# Designing a minibinder for ribosomal protein uS5

The surface covered by this binder is a patch of bacterial small ribosomal subunit protein uS5 where β-strands meet a helix and the short loop leading into it. The binder is a helical, 93-residue miniprotein with an acidic N-terminal loop. Every structure and binding outcome here comes from computational prediction, with nothing measured experimentally.

Target sequence: MEKIIAVNRVSKTVKGGRHFGFSVLVCVGDQKGRVGIALGKAKAVPDAVRKGLEKAKKGLITVPMYKGTIPHPYLGKFGASSVMLRPAAPGTGVIAGGAVRAIFEALGVKDILSKRIGSNNPVNVAKATLDALKRLRGVAGVAKARGLTPAQVIYG

Starting binder: DDDDDDDDDEDLNDERLYYILIVAETFIEKYRGKLKDPGSPFGKAVREVYRIALNVKNAIKAGTFTKEMEKEFSAAMEVFLYYRDKEEEEEEQ

Here is the predicted structure of the unmutated complex.
């Protein structure tokens, strides 16, 4: 699944005058727990998308998921944007704004709550979302880090 | 030493058409049934880029898409982005 999160015009000063190009933020995911984002820049939007998708595929992360949701809350941050992610019960669906929703759809999460805090700049919001997703720990990983069994993490 | 020889492929091959289709569908999904003030420059830019995105999508599916249509779409996107960014600056105040 490939999606465009944001498109921006950029200017470049060259010999012969000013030239305009595009910067696009894209996301790619397998809808099975892998997702990536990247910026692509080019004179034409389709070329910027191509470059962005190529970079995003090289930077895919694997997100630990538990029964269609994330294992624990986390506040992601980038620039003036923050995105709080929270697990959600089955049937809740994806509760997210535009940039965050695109990432979750590409990721394939079934149930999740999110809240944007601060700047609504879609590039920063997307990067804040990925910051949170990168830092999620699976149940086994949390158990190992705390010296607990997986059962103690879930029930304790 | 120089990475300015980035290969901007102008040929309308199947791969390029796929990326153009993603762009067109992005505008269609975002603005389907959503008209802002139709008398404003931004409202006019939204309607124009939406109309052209629909034409682009249909032409790609019908096999009739041309480089001229790509240039028209690019120009409409530039106008749209200009007024979108102008409106976002006003909203941040």
């Amino acid at each position: 699944m490939e999606k465009i999160i944001a498109v921006n015009r950029v200017s470049k000063t060259v010999k012969g005058g000013r030239h305009f190009g595009f910067s696009v933020l894209v996301c790619v995911g397998d809808q099975k727990g892998r997702v990536g984002i990247a910026l692509g820049k080019a004179k034409a939007v389709p070329d910027a998308v191509r470059k962005g998708l190529e970079k995003a595929k090289k930077g895919l992360i694997t997100v630990p998921m538990y029964k269609g949701t994330i294992p624990h809350p986390y506040l992601g941050k980038f620039g003036a944007s923050s995105v709080m992610l929270r697990p959600a019960a089955p049937g809740t669906g994806v509760i997210a704004g535009g940039a965050v929703r695109a990432i979750f759809e590409a990721l394939g999460v079934k149930d999740i709550l999110s809240k944007r805090i601060g700047s609504n700049n879609p590039v920063n919001v997307a990067k804040a979302t990925l910051d949170a997703l990168k830092r999620l720990r699976g149940v086994a990983g949390v158990a190992k880090a705390r010296g607990l069994t997986p059962a103690q993490v879930i029930y304790g | 030493d120089d990475d300015d020889d980035d290969d901007d492929d102008e040929d309308l091959n199947d791969e390029r058409l796929y990326y153009i289709l993603i762009v067109a569908e992005t505008f269609i999904e975002k603005y389907r049934g959503k008209l802002k003030d139709p008398g404003s420059p931004f409202g006019k830019a939204v309607r124009e880029v939406y109309r052209i995105a629909l034409n682009v999508k249909n032409a790609i599916k019908a096999g009739t898409f041309t480089k001229e249509m790509e240039k028209e779409f690019s120009a409409a996107m530039e106008v749209f982005l200009y007024y979108r960014d102008k409106e976002e600056e006003e909203e941040e105040q």

The target's strands contribute E2, I4, I5, V7, N8, R9 and F22, its loop K43 and A44, and its helix V45, P46, D47, V49, R50 and L53. Each trial changes the template, meaning the best binder so far, and is compared with it. All changes are in the binder.

## Trial 1

Problem: How does the starting binder respond to D8E+R16Q+E70Y?

Solution: It is expected to be a much weaker binder, and the template stays. In the template, R16 on helix 1 forms a salt bridge with target D47, binder D8 lies near that same acid, and binder E70 grazes target P46. Glutamine cannot supply the positive charge, which may matter, but the variant's placement is too uncertain to read new contacts.

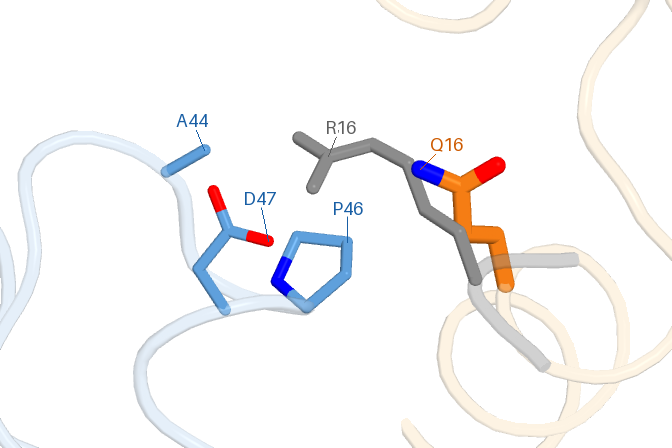
Binder change R16Q near target A44, P46 and D47, with the old side chain gray, the new one orange and target residues blue. Only one of the repeated predictions is pictured each time, with dashes for its possible hydrogen bonds; the text goes by what most predictions agree on, which may be fewer bonds.

## Trial 2

Problem: What follows from I22M+K30R+K36D?

Solution: The variant outperforms the template in silico and replaces it. On helix 1, I22 contacts target I4, while the longer, flexible M22 also reaches target E2 and L53. Unlike the lysine it replaces, binder R30 hydrogen-bonds to the backbone of target I4 and I5, a job that suits arginine's guanidinium group. Loop position 36 stays off the interface, so the two helix changes are the likelier contributors.

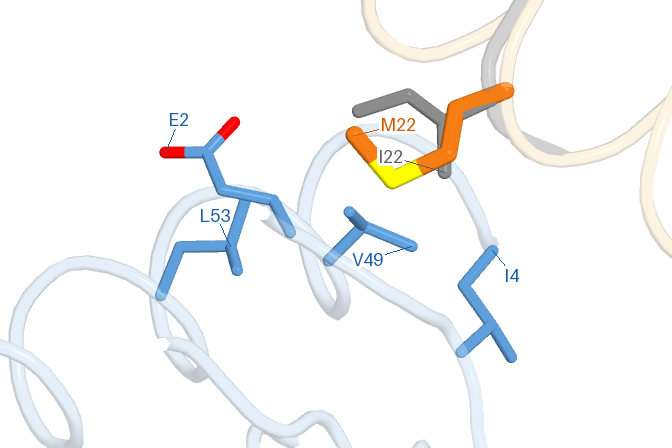
Binder change I22M with target E2, I4, V49 and L53.

## Trial 3

Problem: How does D4E+E10F+R16Q+M77L compare with the template?

Solution: This set is computed to be strongly unfavorable and is dropped. Binder Q16 loses the salt bridge to target D47 and only brushes P46. On helix 3, L77 makes faint contact with target F22 and V45, where methionine rested against V45. In the binder's loop, E4 loses target K12, and F10 removes a negative charge near D47. R16Q, shared with trial 1, is a suspect, though never tested alone.

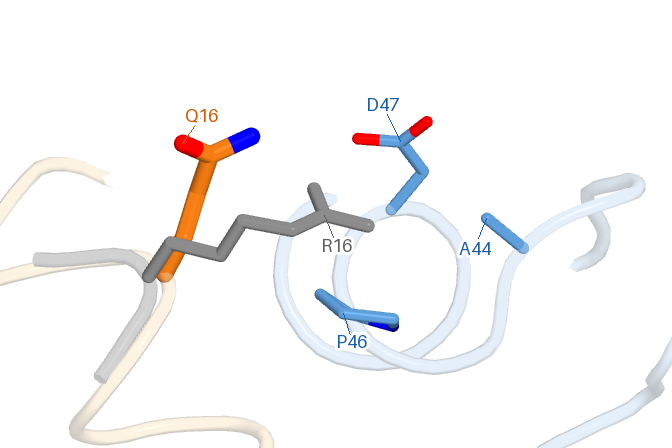
Binder change R16Q beside target A44, P46 and D47.

## Trial 4

Problem: What is the effect of D2Q+D7W+D8I+T26K?

Solution: The variant underperforms by a wide margin in silico, so the template is kept. No reliable binding arrangement emerges, leaving only the old contacts as clues. Binder D7, although close to acidic target D47, pairs with target R50, which tryptophan cannot do. T26K puts a long, charged side chain where threonine meets nonpolar target I4, a plausible mismatch.

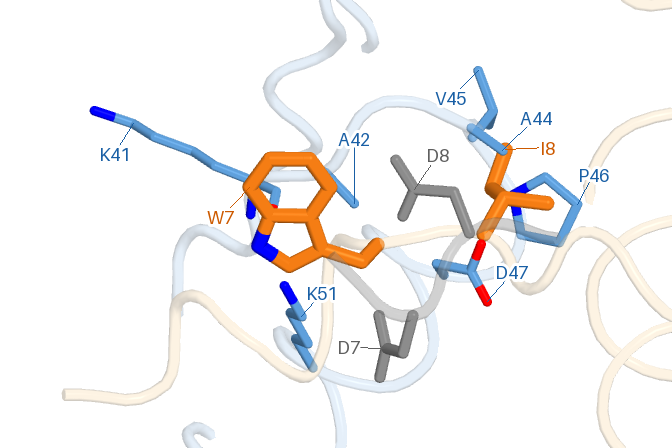
Binder changes D7W and D8I, with the variant laid onto the earlier design's pose, near target K41, A42, A44, V45, P46, D47 and K51.

## Trial 5

Problem: Where does D8Y+M22R+T26M+R30V leave the design?

Solution: It is expected to be a weaker binder and is set aside. Binder R22 keeps target I4 and hydrogen-bonds to the backbone of E2, but gives up L53. Binder M26 extends from target I4 to V7, and Y8 skims target D47. Binder V30 has no side-chain donor for the backbone bonds arginine made, and that loss may outweigh the additions.

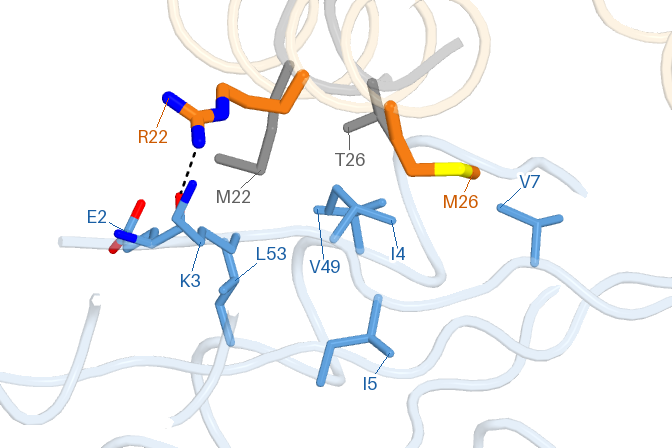
Binder changes M22R and T26M among target E2, K3, I4, I5, V7, V49 and L53.

## Trial 6

Problem: Does R16H+R30Q+E70L+L81M help or hurt?

Solution: The combination is computed to be unfavorable, and the template stands. Binder H16 still lies against target P46 but forms no salt bridge with D47. Binder Q30 trades the backbone hydrogen bonds for a light touch on target I5. On helix 3, M81 preserves leucine's contacts with target V7, N8, R9 and F22, L70 is clear of the target, and S74 gains target F22. The missing arginines are the most plausible cause.

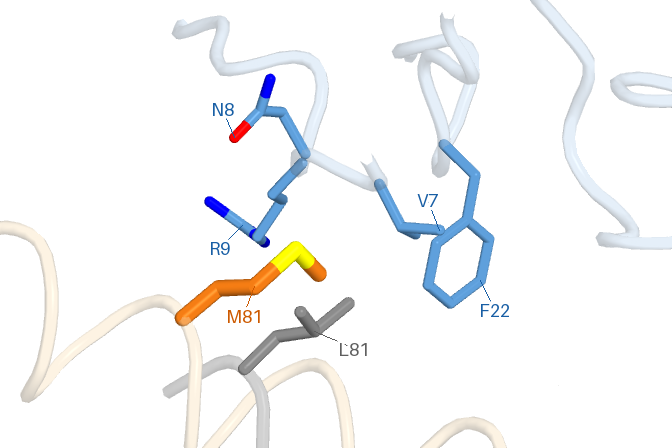
Binder change L81M with target V7, N8, R9 and F22.

## Trial 7

Problem: What happens with D6V+D9E+E15A+Y18F?

Solution: The variant underperforms in silico and is not retained. None of the new side chains holds a lasting contact. Binder F18 lacks the hydroxyl that tyrosine uses to hydrogen-bond with target E2, and binder V6 cannot keep aspartate's salt bridge to target K43. Faint contacts from binder positions 9 and 15 to target D47 and R50, respectively, also vanish. Either polar loss could account for the result.

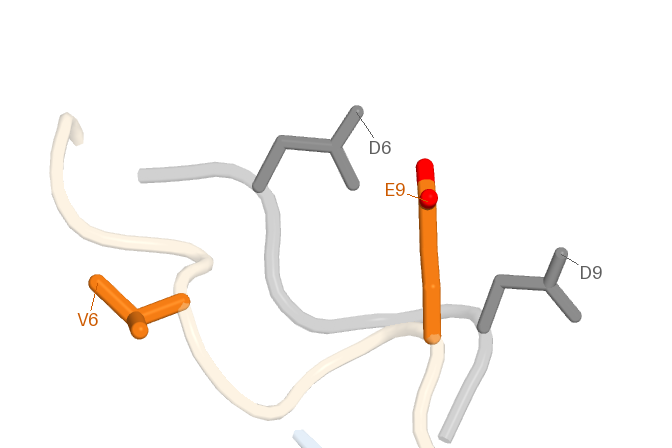
Binder changes D6V and D9E, with the old binder laid onto the new pose and no target residue close enough to draw.

## Trial 8

Problem: How does the template fare with E10A+V23I+M77I?

Solution: The result is expected to be a stronger binder and becomes the template. On helix 1, V23 touches target I4 and V45. Isoleucine keeps both and adds P46 and V49, apparently filling this nonpolar patch better with its extra carbon. Binder A10 removes a negative charge near target D47, which may also help. Binder I77 exchanges contact with target V45 for a glancing one with F22, making it a less obvious contributor.

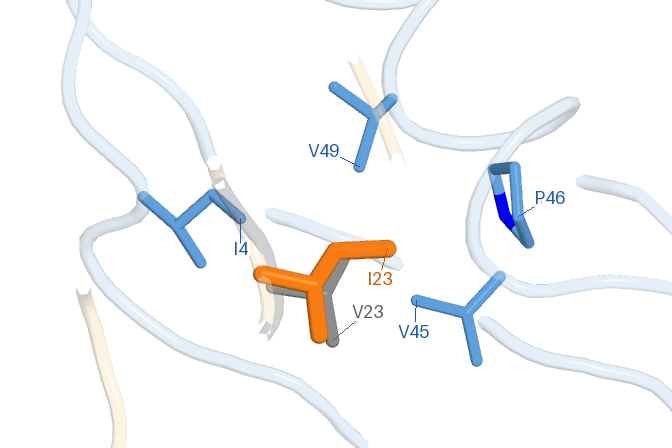
Binder change V23I with target I4, V45, P46 and V49.

## Trial 9

Problem: What does T26I+R30G+E78F do?

Solution: It is computed to be unfavorable, leaving the template in place. Helix 3 gains contacts: F78 meets target R9 and F20 as well as F22, while binder Y82 and D85 engage target R9. Helix 1 loses them: I26 keeps target I4, but G30 drops the backbone bonds, M22 leaves target L53, and I23 leaves I4. As in trials 5 and 6, removing R30 accompanies a poorer prediction, suggesting that it anchors this helix.

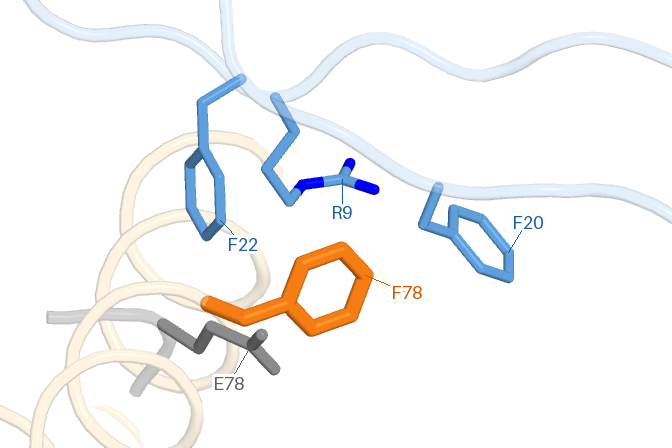
Binder change E78F near target R9, F20 and F22.

## Trial 10

Problem: What is the outcome of M22L+S74Q+E78D?

Solution: The variant performs about the same in silico and is not adopted. Binder L22 retains target E2 and I4 but lacks methionine's reach to K3 and L53. On helix 3, Q74 settles against target F22 and hydrogen-bonds to the V45 backbone, while D78 keeps F22 and adds a salt bridge to target R9. These gains and losses may cancel, or each may matter little.

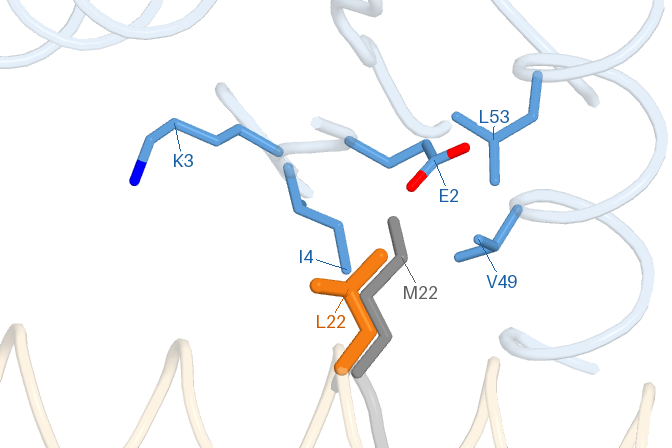
Binder change M22L with target E2, K3, I4, V49 and L53.

## Trial 11

Problem: How is predicted binding affected by D1S+D7G+Y19L+S74E?

Solution: The set is computed to be favorable and is carried forward as the template. Binder E74 lies against target F22, which the shorter serine only grazed. On helix 1, L19 keeps tyrosine's contacts with target P46, V49 and R50 but loses L53, and binder M22 loses target K3 and L53. S1 and G7 make the binder's loop less acidic, with G7 just brushing target D47. Better F22 coverage or reduced loop charge may help, but the contacts do not clearly explain the gain.

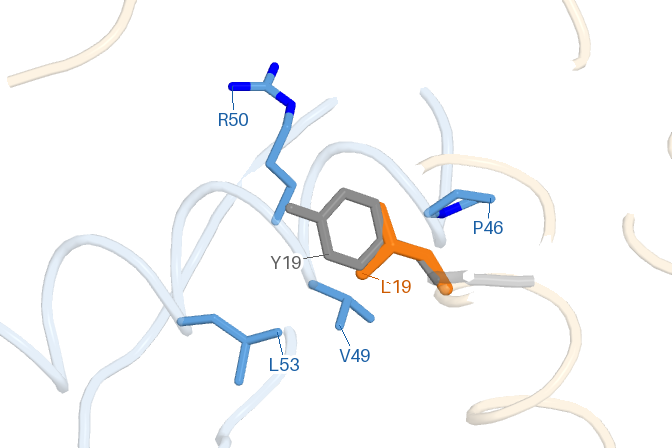
Binder change Y19L with target P46, V49, R50 and L53.

## Trial 12

Problem: What comes of I23E+E70D+E74R?

Solution: This variant is expected to be a far weaker binder and is discarded. Its position on the target cannot be predicted reliably. In the template, I23 nestles among target I4, V45, P46 and V49, so glutamate would probably bury a charge without a partner. Binder position 74, beside target F22, also reverses charge, and position 70, near target P46, shortens, so I23E cannot take sole blame.

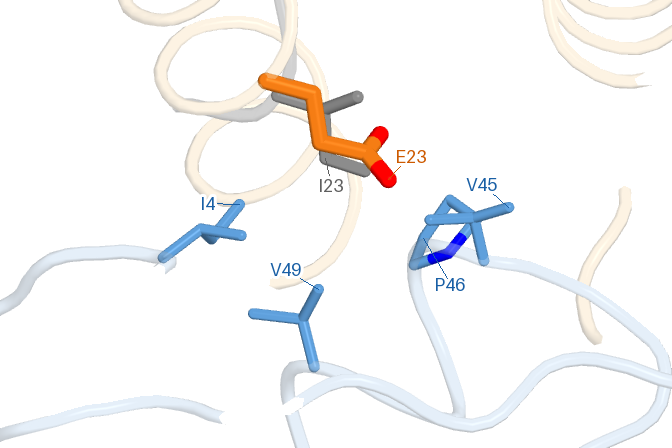
Binder change I23E, with the variant laid onto the earlier design's pose, among target I4, V45, P46 and V49.

## Trial 13

Problem: How does D6E+R47N+E78G measure up?

Solution: It is computed to be roughly neutral, and the template remains. Binder G78 surrenders the salt bridge that glutamate now makes with target R9 and only skirts R9 and F22. Meanwhile, binder E74 picks up target A44, binder E6 brushes target K43, and position 47 on helix 2 stays off the interface. The bridge from position 78 therefore seems dispensable in this combination.

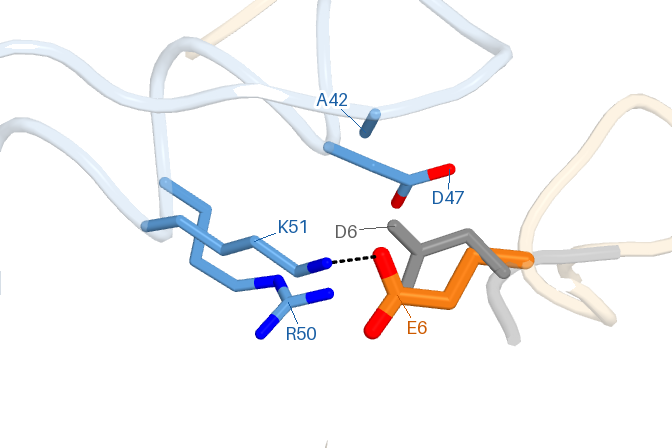
Binder change D6E near target A42, D47, R50 and K51.

## Trial 14

Problem: What should be expected from D6E+L21R+E91A?

Solution: The variant is about level with the template in silico and does not replace it. These positions, in the loop, helix 1 and helix 3, have no persistent target contact before or after, which fits the outcome. A salt bridge appears between binder D5 and target K51 without evident benefit.

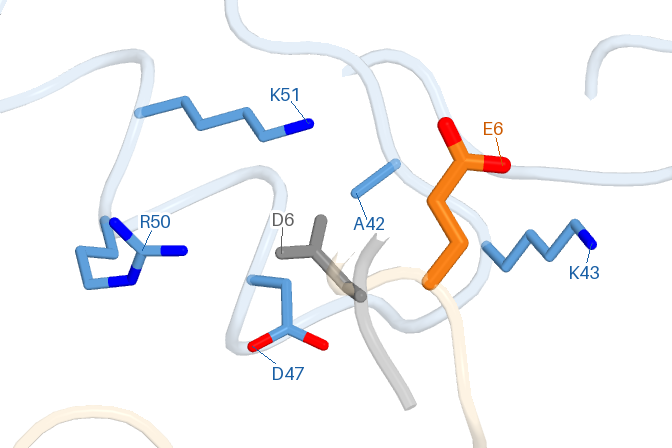
Binder change D6E near target A42, K43, D47, R50 and K51.

## Trial 15

Problem: What results from D5Q+M22V+E29V+E74H?

Solution: The variant underperforms heavily in silico, and the template is retained. The shorter binder V22 keeps target I4 but loses E2, while binder positions 5 and 29 remain out of contact. Binder H74 keeps target F22 and adds A44 and V45, including a backbone hydrogen bond to V45. Lost reach at position 22 or lost charge at 74 may contribute, but the contacts do not explain so large a drop.

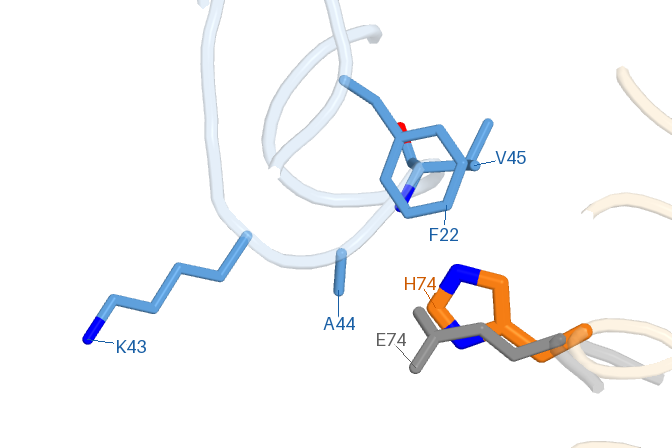
Binder change E74H with target F22, K43, A44 and V45.

## The resulting design

The best design comes from trial 11 and includes the changes from trials 2 and 8. It has a confidently modelled interface and is expected to be a much stronger binder than the start.

Final binder: SDDDDDGDDADLNDERLYLILMIAETFIERYRGKLDDPGSPFGKAVREVYRIALNVKNAIKAGTFTKEMEKEFEAAIEVFLYYRDKEEEEEEQ

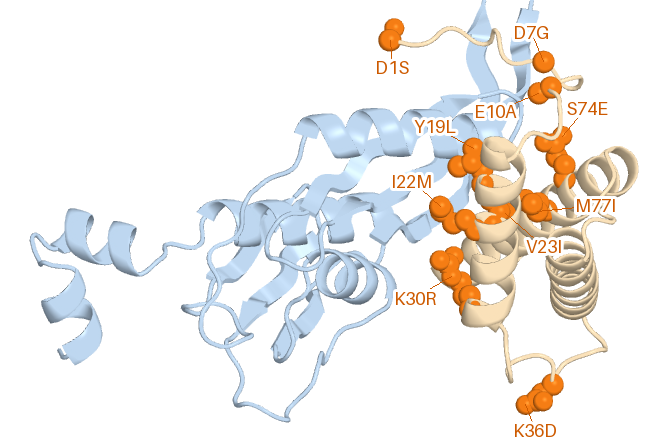
The final complex, with the target pale blue, the binder pale orange and side chains that differ from the start as orange spheres.

## What this target wants

Because changes come in groups, individual preferences are inferences. The predictions favor a nonpolar core on binder helix 1: L19, I20, M22, I23 and T26 together cover target I4, V45, P46 and V49. Isoleucine suits position 23, and methionine or perhaps leucine suits 22. Around this core, they favor binder R16 paired with target D47, R30 bonded to the target's I4 and I5 backbone, and Y18 bonded to target E2.

On binder helix 3, the favored design places nonpolar I77 against target V45 and L81 across target V7, N8, R9 and F22. Binder E74 and the more replaceable E78 cover target F22, and R84 hydrogen-bonds to target N8 and the V7 backbone.

The predictions argue against replacing binder R16 or R30, removing the Y18 hydroxyl, or putting charge at positions 23 or 26. Fewer acids in the binder's loop near target D47 may help, but extra peripheral contacts do not reliably improve predicted binding.